Designing a nanobody against an archaeal profilin

The target is profilin from a Thorarchaeota archaeon, a member of a family of small actin-binding proteins. Its site spans a helical stretch near the amino terminus and neighboring strands and loops, presenting aromatic, polar and charged side chains.

Target sequence: MESAIDNAWKALYFNNSKFQAFAVSAGSKIIWQTSNWNLVNGIEEIDHSMRSGADISLDGTEYGTVIREKHRYAGTAPDGKGHLLMAQIVGDTWVIAWVEESAIPALALVDLEMAAIGLKGAV

Starting nanobody: EVQLQASGGGFVQPGGSLRLSCAASGYTLSRYDMGWFRQAPGKEREFVSAIFGIGGGGTYYADSVKGRFTISRDNSKNTVYLQMNSLRAEDTATYYCAPFPPAPDYDYVGYVLYWGQGTQVTVSS

This is the structural model for those sequences.
């Protein structure tokens, strides 16, 4: 599991270095994260916001929804605070990522979805 | 191509202190996760400390150095420091600074793409 996640993240970052943080969740738990991004205390709020349709708030930053679909999400923070992206792997497992403000959220989300596809069967 | 240079090493007695510096030209260090690493003779390189570019500059330390070493960054000088206090013989090593892609806490070394020159720290009575 960790080796497959490491490989998927390295490939994603190598392809698009605007990705600057990455995590995998299962249920409301973080099962893998880059150490520069602690989502453990925020994942329950993320899950709640995804169910309610509210904008996601994380570490005091509110991400305005750009894309919200059953299996993927993109949100943009104000003041150059980047974008929050999510893509479903399978069932209740997700990849969650942050990209710097210069990224185009919809295009970066495609890259994240490819990483999610690569993890199917491994998580 | 941008290179980082570690400096500030030397000889010191056990219990002593040193401060290492890592300076760059050509890119802004505050945008990157930065780490200190070390390699003793006959051993593999190991992670020492990190200061993160994302998340407000959080810090992380290997268990073997917690409470004795402090990583810091001075953005006005584009420099990262490692303050090493209460030095022990086992701290003897070549010390390296490197940027690394965002990595999980179990494998910072495996995420470093290439290594620069290090600075030698020798702790001996």
């Amino acid at each position: 599991m960790e080796s497959a996640i490491d490989n998927a993240w390295k490939a994603l970052y190598f392809n698009n270095s605007k990705f600057q943080a990455f995590a995998v969740s299962a249920g409301s738990k973080i099962i893998w994260q880059t150490s520069n991004w602690n989502l453990v205390n925020g994942i329950e709020e993320i899950d709640h916001s995804m169910r309610s349709g509210a904008d996601i708030s994380l570490d005091g930053t509110e991400y305005g929804t750009v894309i919200r679909e059953k299996h993927r999400y993109a949100g943009t923070a104000p003041d150059g605070k980047g974008h929050l992206l999510m893509a479903q792997i399978v069932g209740d497992t997700w990849v969650i990522a942050w990209v710097e403000e210069s990224a185009i959220p919809a295009l970066a989300l495609v890259d994240l979805e490819m990483a999610a596809i690569g993890l199917k069967g491994a998580v | 191509e941008v290179q980082l240079q570690a400096s500030g090493g030397g000889f010191v007695q056990p219990g002593g202190s040193l401060r290492l510096s890592c300076a760059a030209s050509g890119y802004t260090l505050s945008r990157y996760d930065m780490g200190w690493f070390r390699q003793a003779p006959g051993k593999e390189r190991e992670f020492v400390s990190a200061i993160f570019g994302i998340g407000g500059g959080g810090t992380y330390y290997a268990d073997s150095v917690k409470g004795r070493f402090t990583i810091s960054r001075d953005n006005s000088k584009n420099t990262v420091y490692l303050q090493m206090n209460s030095l022990r013989a086992e701290d003897t090593a070549t010390y390296y600074c490197a940027p690394f892609p965002p990595a999980p806490d179990y494998d910072y070394v495996g995420y470093v793409l290439y290594w620069g020159q290090g600075t030698q720290v020798t702790v001996s009575s």

Residues are numbered sequentially along each chain, without an antibody numbering scheme. All structures and effects on binding described here are computed, and none is measured. Each variant is made from, and compared with, the best design so far, called the parent sequence. Changes are always in the nanobody, within its binding loops CDR1, CDR2 and CDR3.

The first variant carries Arg31Ser in CDR1, where the arginine forms a salt bridge with target Glu100. Relative to the parent sequence, predicted binding is about the same, and the change is not kept. Ser31 finds no steady partner and the nanobody shifts. Its Phe52 and Pro101 lose packing, while its Asp107 pairs with target Lys10 and its Leu113 meets target Tyr13, so gains may offset losses.

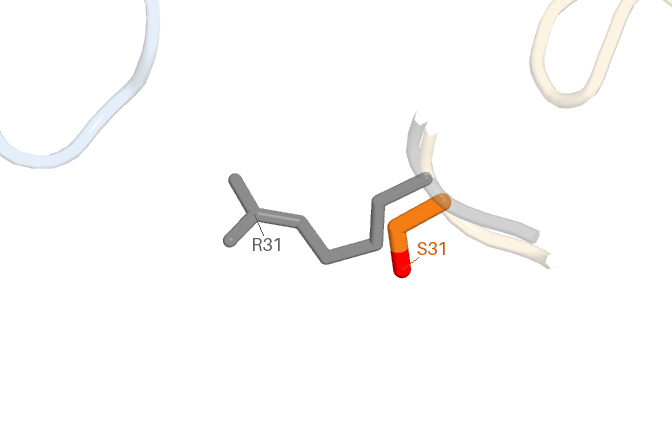
Arg31Ser, with the old binder laid onto the new pose, the old side chain gray and the new one orange; target residues, blue in close-ups, are too distant to be drawn here. Throughout, dashed lines are the polar contacts of just the one model drawn; the text goes by what most predictions agree on, which may be fewer bonds.

Ala103Ser alters a CDR3 residue whose backbone hydrogen-bonds to target Ser35. The prediction is a much worse binder, with no reliable docked position. Serine can offer the same backbone bonds, so the contacts do not explain this result.

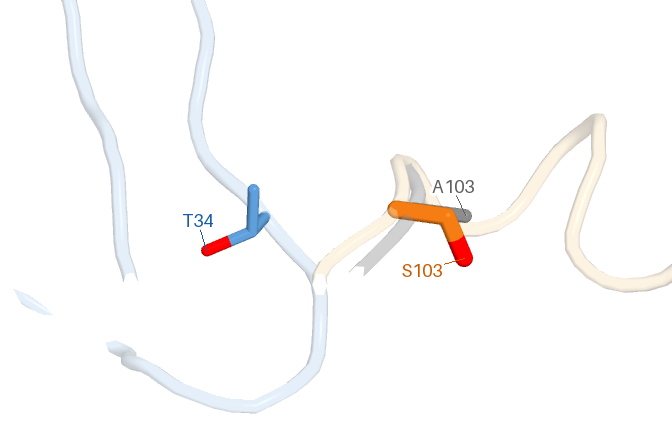
Ala103Ser beside target Thr34.

The next variant combines Ile54Tyr in CDR2 with Pro104Gln in CDR3, replacing residues that rest against target Gln20 and Trp32, respectively. With both in place, the nanobody is predicted to fall far short of the parent sequence. Its placement becomes uncertain. Added bulk at 54 or a looser loop at 104 could be responsible.

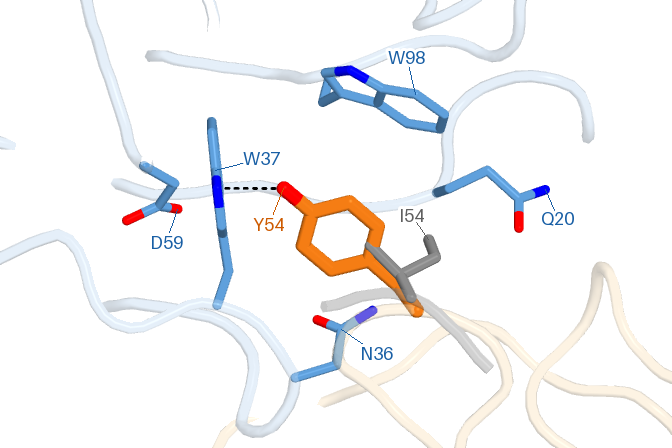
Ile54Tyr with target Gln20, Asn36, Trp37, Asp59 and Trp98.

Arg31Glu reverses the charge of the residue paired with target Glu100. This change is expected to weaken binding, and no dependable pose emerges. Since neutral serine is tolerated here, repulsion between the two glutamates is a likelier cause than loss of the salt bridge.

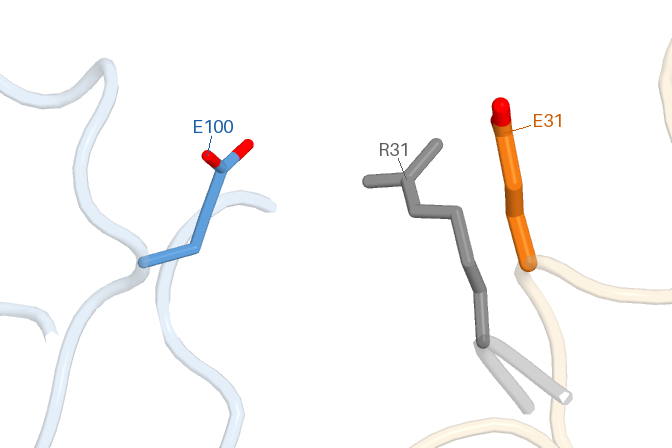
Arg31Glu beside target Glu100.

Tyr106Leu replaces a CDR3 tyrosine that packs against target Glu2 and Asp6 and hydrogen-bonds to target Asp6 and Trp32. The computed comparison strongly favors the parent sequence, and the variant has no convincing pose. Leucine lacks both the flat ring and the hydroxyl, and either may matter.

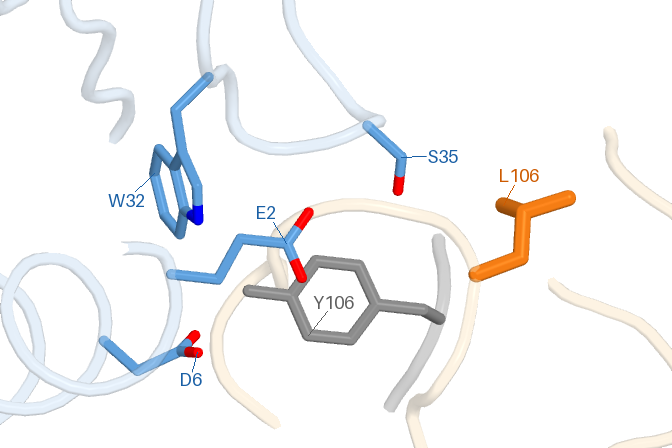
Tyr106Leu laid onto the earlier pose, with target Glu2, Asp6, Trp32 and Ser35.

Pro104Thr changes the proline lying against target Trp32. Predicted binding deteriorates sharply, leaving the docking unresolved. Threonine may give up proline's fit against the indole ring without reaching any compensating partner.

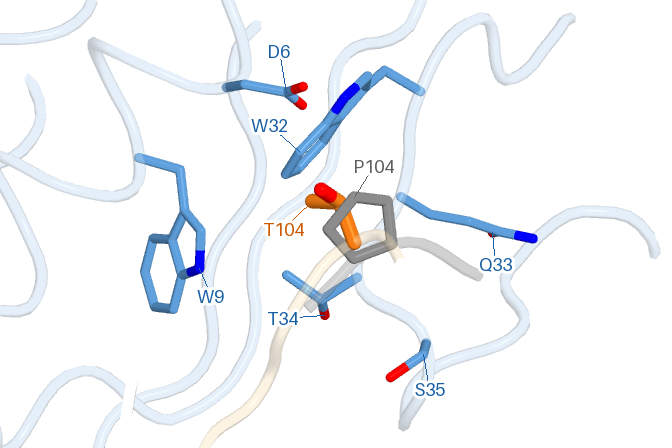
Pro104Thr with target Asp6, Trp9, Trp32 and residues 33 to 35.

Ile54His, Pro102Val, Tyr106Gln and Tyr111Phe are made together. Ile54 and Tyr106 have the contacts already described. In CDR3, Pro102 nestles among target Trp9, Tyr13, Gln20 and Thr34, with a backbone hydrogen bond to that tryptophan, while Tyr111 hydrogen-bonds to target Asp6 and leans on target Trp9 and Lys10. The modelled result is a far poorer binder that cannot be placed with confidence. So many contacts are disturbed that no single change can be blamed.

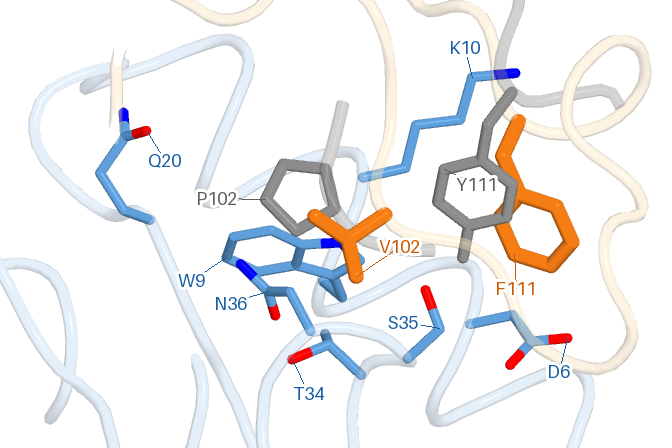
Pro102Val and Tyr111Phe with target residues including Asp6, Trp9, Lys10 and Gln20.

Tyr111Arg puts a positive charge in place of the ring that contacts target Asp6, Trp9 and Lys10. With this change, the nanobody greatly underperforms the parent sequence in the prediction and has no settled pose. Although arginine could pair with the aspartate, it may pack less well and be repelled by the lysine.

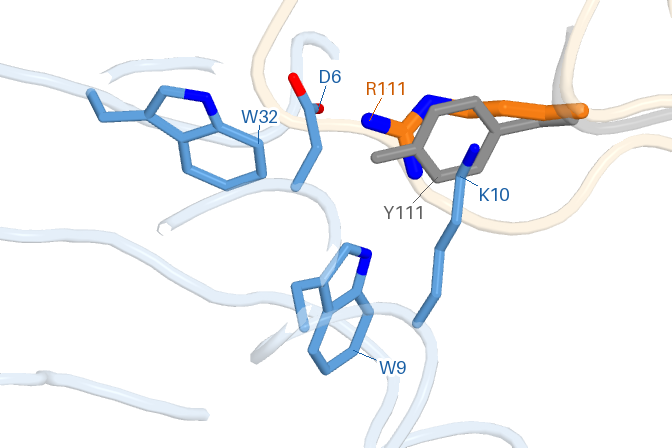
Tyr111Arg laid onto the earlier pose, with target Asp6, Trp9, Lys10 and Trp32.

Another variant reshapes CDR3 through Pro102Tyr, Pro104Leu, Asp105Leu and Gly110Gln. The prolines pack around target Trp9 and Trp32, whereas Asp105 and Gly110 only graze target Ser35 and Lys10, respectively. The set is expected to weaken binding severely, and its docking is unreliable. Removing two prolines and a glycine plausibly alters the loop's shape, and tyrosine may be too large for position 102.

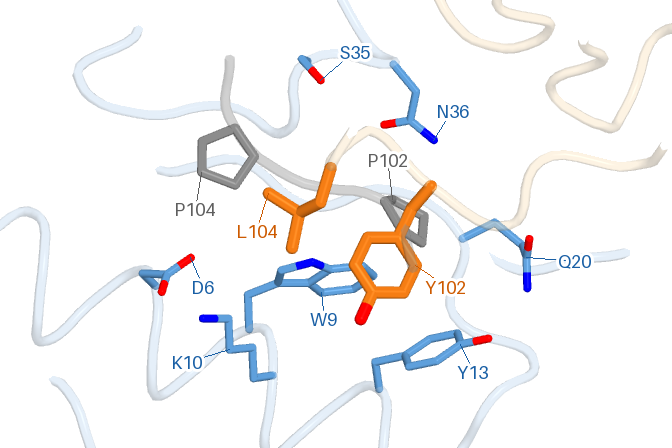
Pro102Tyr and Pro104Leu with target residues including Trp9, Tyr13, Gln20 and Ser35.

Gly55Asn in CDR2 is next combined with Pro101Met, Ala103Ser and Tyr108Phe in CDR3. Gly55 has no lasting contact, Pro101 touches target Tyr13, and Ala103 and Tyr108 both hydrogen-bond to target Ser35. Here the predicted advantage goes to the variant, which becomes the parent sequence. Asn55 hydrogen-bonds to target Thr61, and Met101 spreads across target Trp9, Lys10, Tyr13 and Phe14. Ser103 keeps the backbone bonds, while Phe108 only brushes target Ser35. Elsewhere, the nanobody's Ile54 gains target Asn36 and Trp37, and its Tyr106 loses packing on target Glu2 and the bond to target Asp6.

A flexible methionine suits this aromatic patch, though no change can be credited alone. Ala103Ser, so unfavorable by itself, is accommodated in this company.

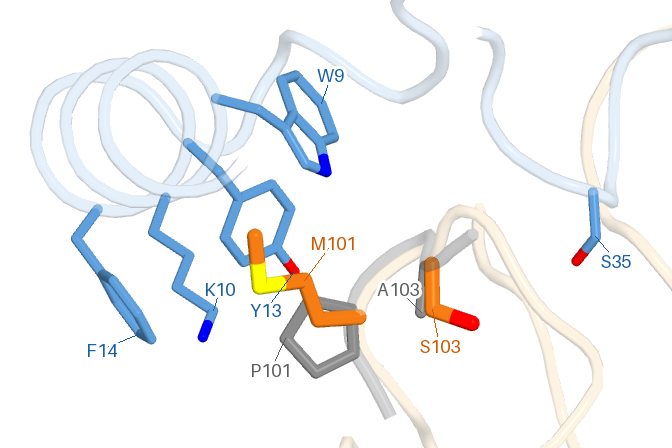
Pro101Met and Ala103Ser with target Trp9, Lys10, Tyr13, Phe14 and Ser35.

Arg31Ser is now tried in this background, where the arginine forms salt bridges with target Glu100 and Glu101. Relative to the parent sequence, predicted binding improves, and the change is carried forward. Ser31 rests on target Glu100, which the nanobody's Tyr32 now also packs against and hydrogen-bonds to. The smaller residue may let its neighbor approach. The same change was neutral earlier, so its value appears to depend on the surrounding interface.

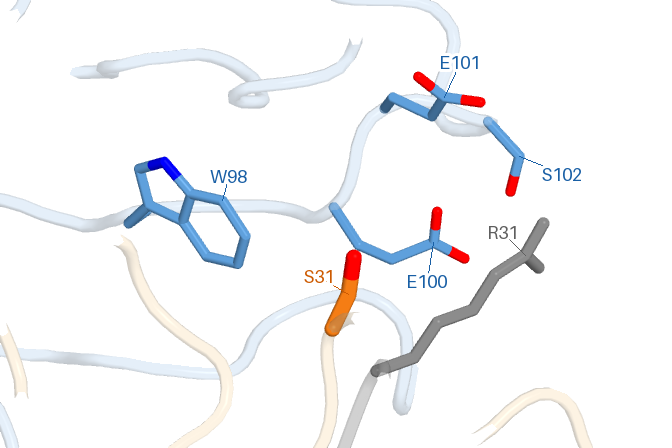
Arg31Ser with target Trp98, Glu100, Glu101 and Ser102.

Ile54Gln and Tyr106Gln replace residues that now pack on target Trp37 and Trp98 and on target Ser35, respectively. The pair is predicted to give a much worse binder. Gln54 trades the tryptophans for a hydrogen bond and packing with target Gln20, Gln106 makes no stable contact, and CDR1 loses contacts with target Glu100. New CDR3 contacts with target Asp6 and Lys10 seem poor compensation for the lost hydrophobic packing.

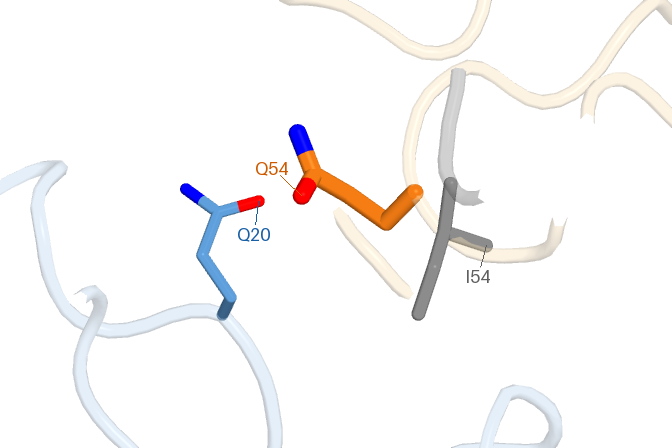
Ile54Gln beside target Gln20, with the old binder laid onto the new pose.

Ser103Leu enlarges the residue whose backbone bonds to target Ser35. With leucine in place, the nanobody is predicted to underperform the parent sequence. The backbone bonds survive, and its Asn55 even gains one to the backbone of target Asp59, so the contacts leave the decline unexplained.

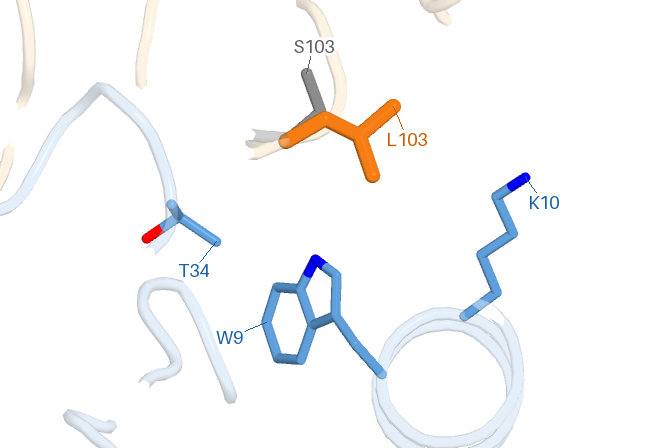
Ser103Leu with target Trp9, Lys10 and Thr34.

Asn55Asp puts a charge on the side chain that hydrogen-bonds to target Thr61. The expectation from the model is weaker binding. Asp55 gives up that bond for a salt bridge with target Lys81. An exposed ion pair is often worth little, and nearby target Asp59 may disfavor another acid.

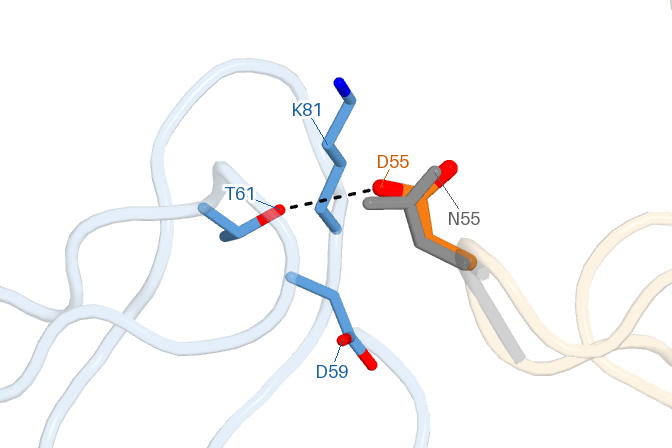
Asn55Asp with target Asp59, Thr61 and Lys81.

Ser31Leu, Asp33Tyr, Ile54Leu and Leu113Tyr span all three loops. Ser31 touches target Glu100, Asp33 hydrogen-bonds to target Asn36, Ile54 lies on target Trp37 and Trp98, and Leu113 meets target Tyr13. The computed advantage lies heavily with the parent sequence, and the variant yields no trustworthy pose. Three of the replacements are larger, so crowding is a possible cause, as is losing the aspartate's hydrogen bond.

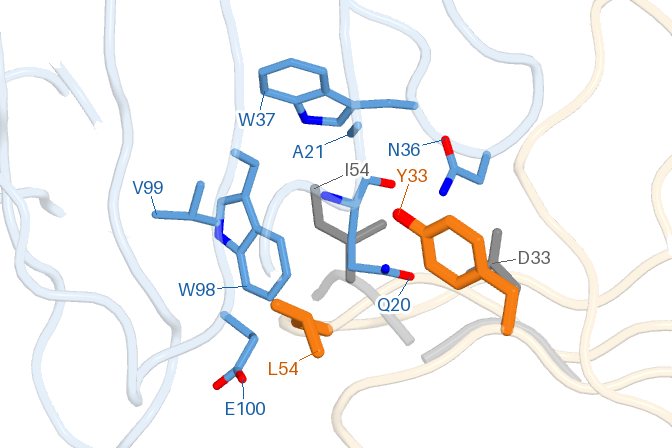
Ile54Leu and Asp33Tyr laid onto the earlier pose, with target residues including Asn36, Trp37, Trp98 and Glu100.

Ser103Arg and Pro104Arg alter the adjacent residues that contact target Ser35 and Trp32. Predicted binding improves, and this variant becomes the parent sequence. Arg103 keeps the backbone bonds and forms a salt bridge with target Asp6, despite the like charge of nearby target Lys10. Arg104 still packs on target Trp32 and also pairs with target Glu2, while the nanobody's Tyr111 gains packing on target Lys10. Long basic side chains seem to reach the helix's acids while preserving existing contacts, although their separate contributions are unknown.

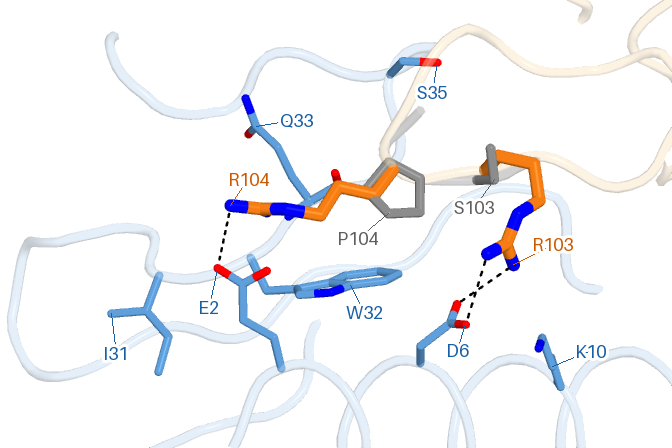
Pro104Arg and Ser103Arg with target residues including Glu2, Asp6, Lys10, Trp32 and Ser35.

Arg103Gly and Arg104Tyr replace the partners of target Asp6 and Glu2. The prediction is a worse binder. Gly103 retains the backbone bonds and Tyr104 packs on target Trp32, but both salt bridges vanish, along with Tyr111's packing on target Lys10. This supports the inference that the charge pairs contribute.

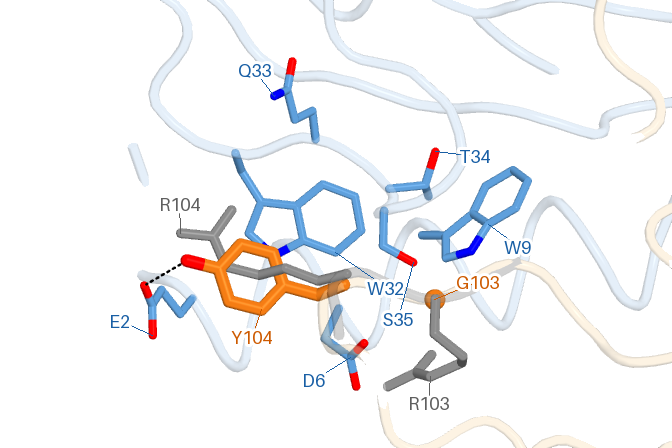
Arg104Tyr and Arg103Gly with target residues including Glu2, Asp6, Trp32 and Ser35.

Ser31Val and Pro102Leu change the serine beside target Glu100 and the proline among target Trp9, Tyr13, Gln20 and Thr34. With these in place, the nanobody is predicted to lag far behind the parent sequence, and its pose is in doubt. Every variant lacking Pro102 fares this way, suggesting that its compact ring matters, although it is never changed alone.

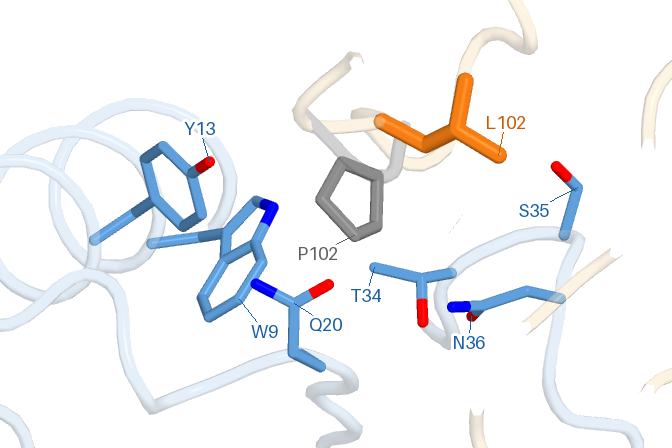
Pro102Leu laid onto the earlier pose, with target residues including Trp9, Tyr13, Gln20 and Thr34.

The best design overall carries Arg31Ser, Gly55Asn, Pro101Met, Ala103Arg, Pro104Arg and Tyr108Phe relative to the start. It is predicted to bind far better than the starting nanobody, with a confidently modelled interface.

Final sequence: EVQLQASGGGFVQPGGSLRLSCAASGYTLSSYDMGWFRQAPGKEREFVSAIFGINGGGTYYADSVKGRFTISRDNSKNTVYLQMNSLRAEDTATYYCAPFMPRRDYDFVGYVLYWGQGTQVTVSS

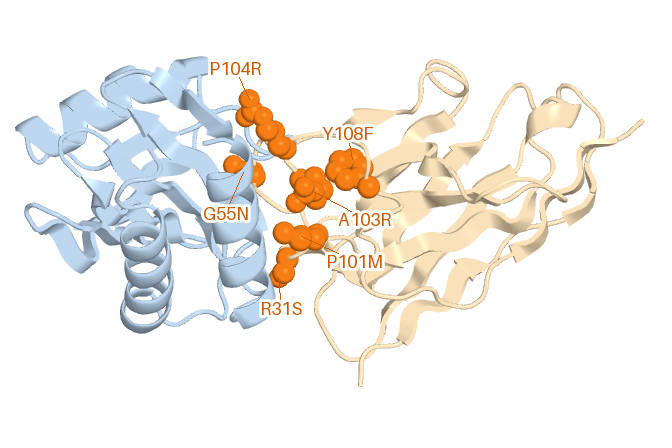
The final complex, with the target pale blue, the nanobody pale orange and side chains that differ from the start as orange spheres.

For this target, the predictions favor an interface centered on CDR3. They favor methionine at nanobody position 101 across target Trp9, Lys10 and Tyr13, proline at 102 beside it, and a backbone at 103 that hydrogen-bonds to target Ser35. Arginines at 103 and 104 together complement target Asp6 and Glu2, and tyrosines are best retained at 106 and 111. In the other loops, the preferred designs have a small, neutral residue at 31 near target Glu100, aspartate at 33 for target Asn36, isoleucine at 54 against target Trp37 and Trp98, and a neutral amide at 55 for target Thr61. Several of these preferences rest only on combined changes.

The predictions disfavor acids at nanobody positions 31 and 55, leucine at 103 or 106, threonine at 104, arginine at 111, and combinations that replace Ile54 or Pro102. They also caution against assuming that a salt bridge is always a gain, or that a change behaves alike in every parent sequence.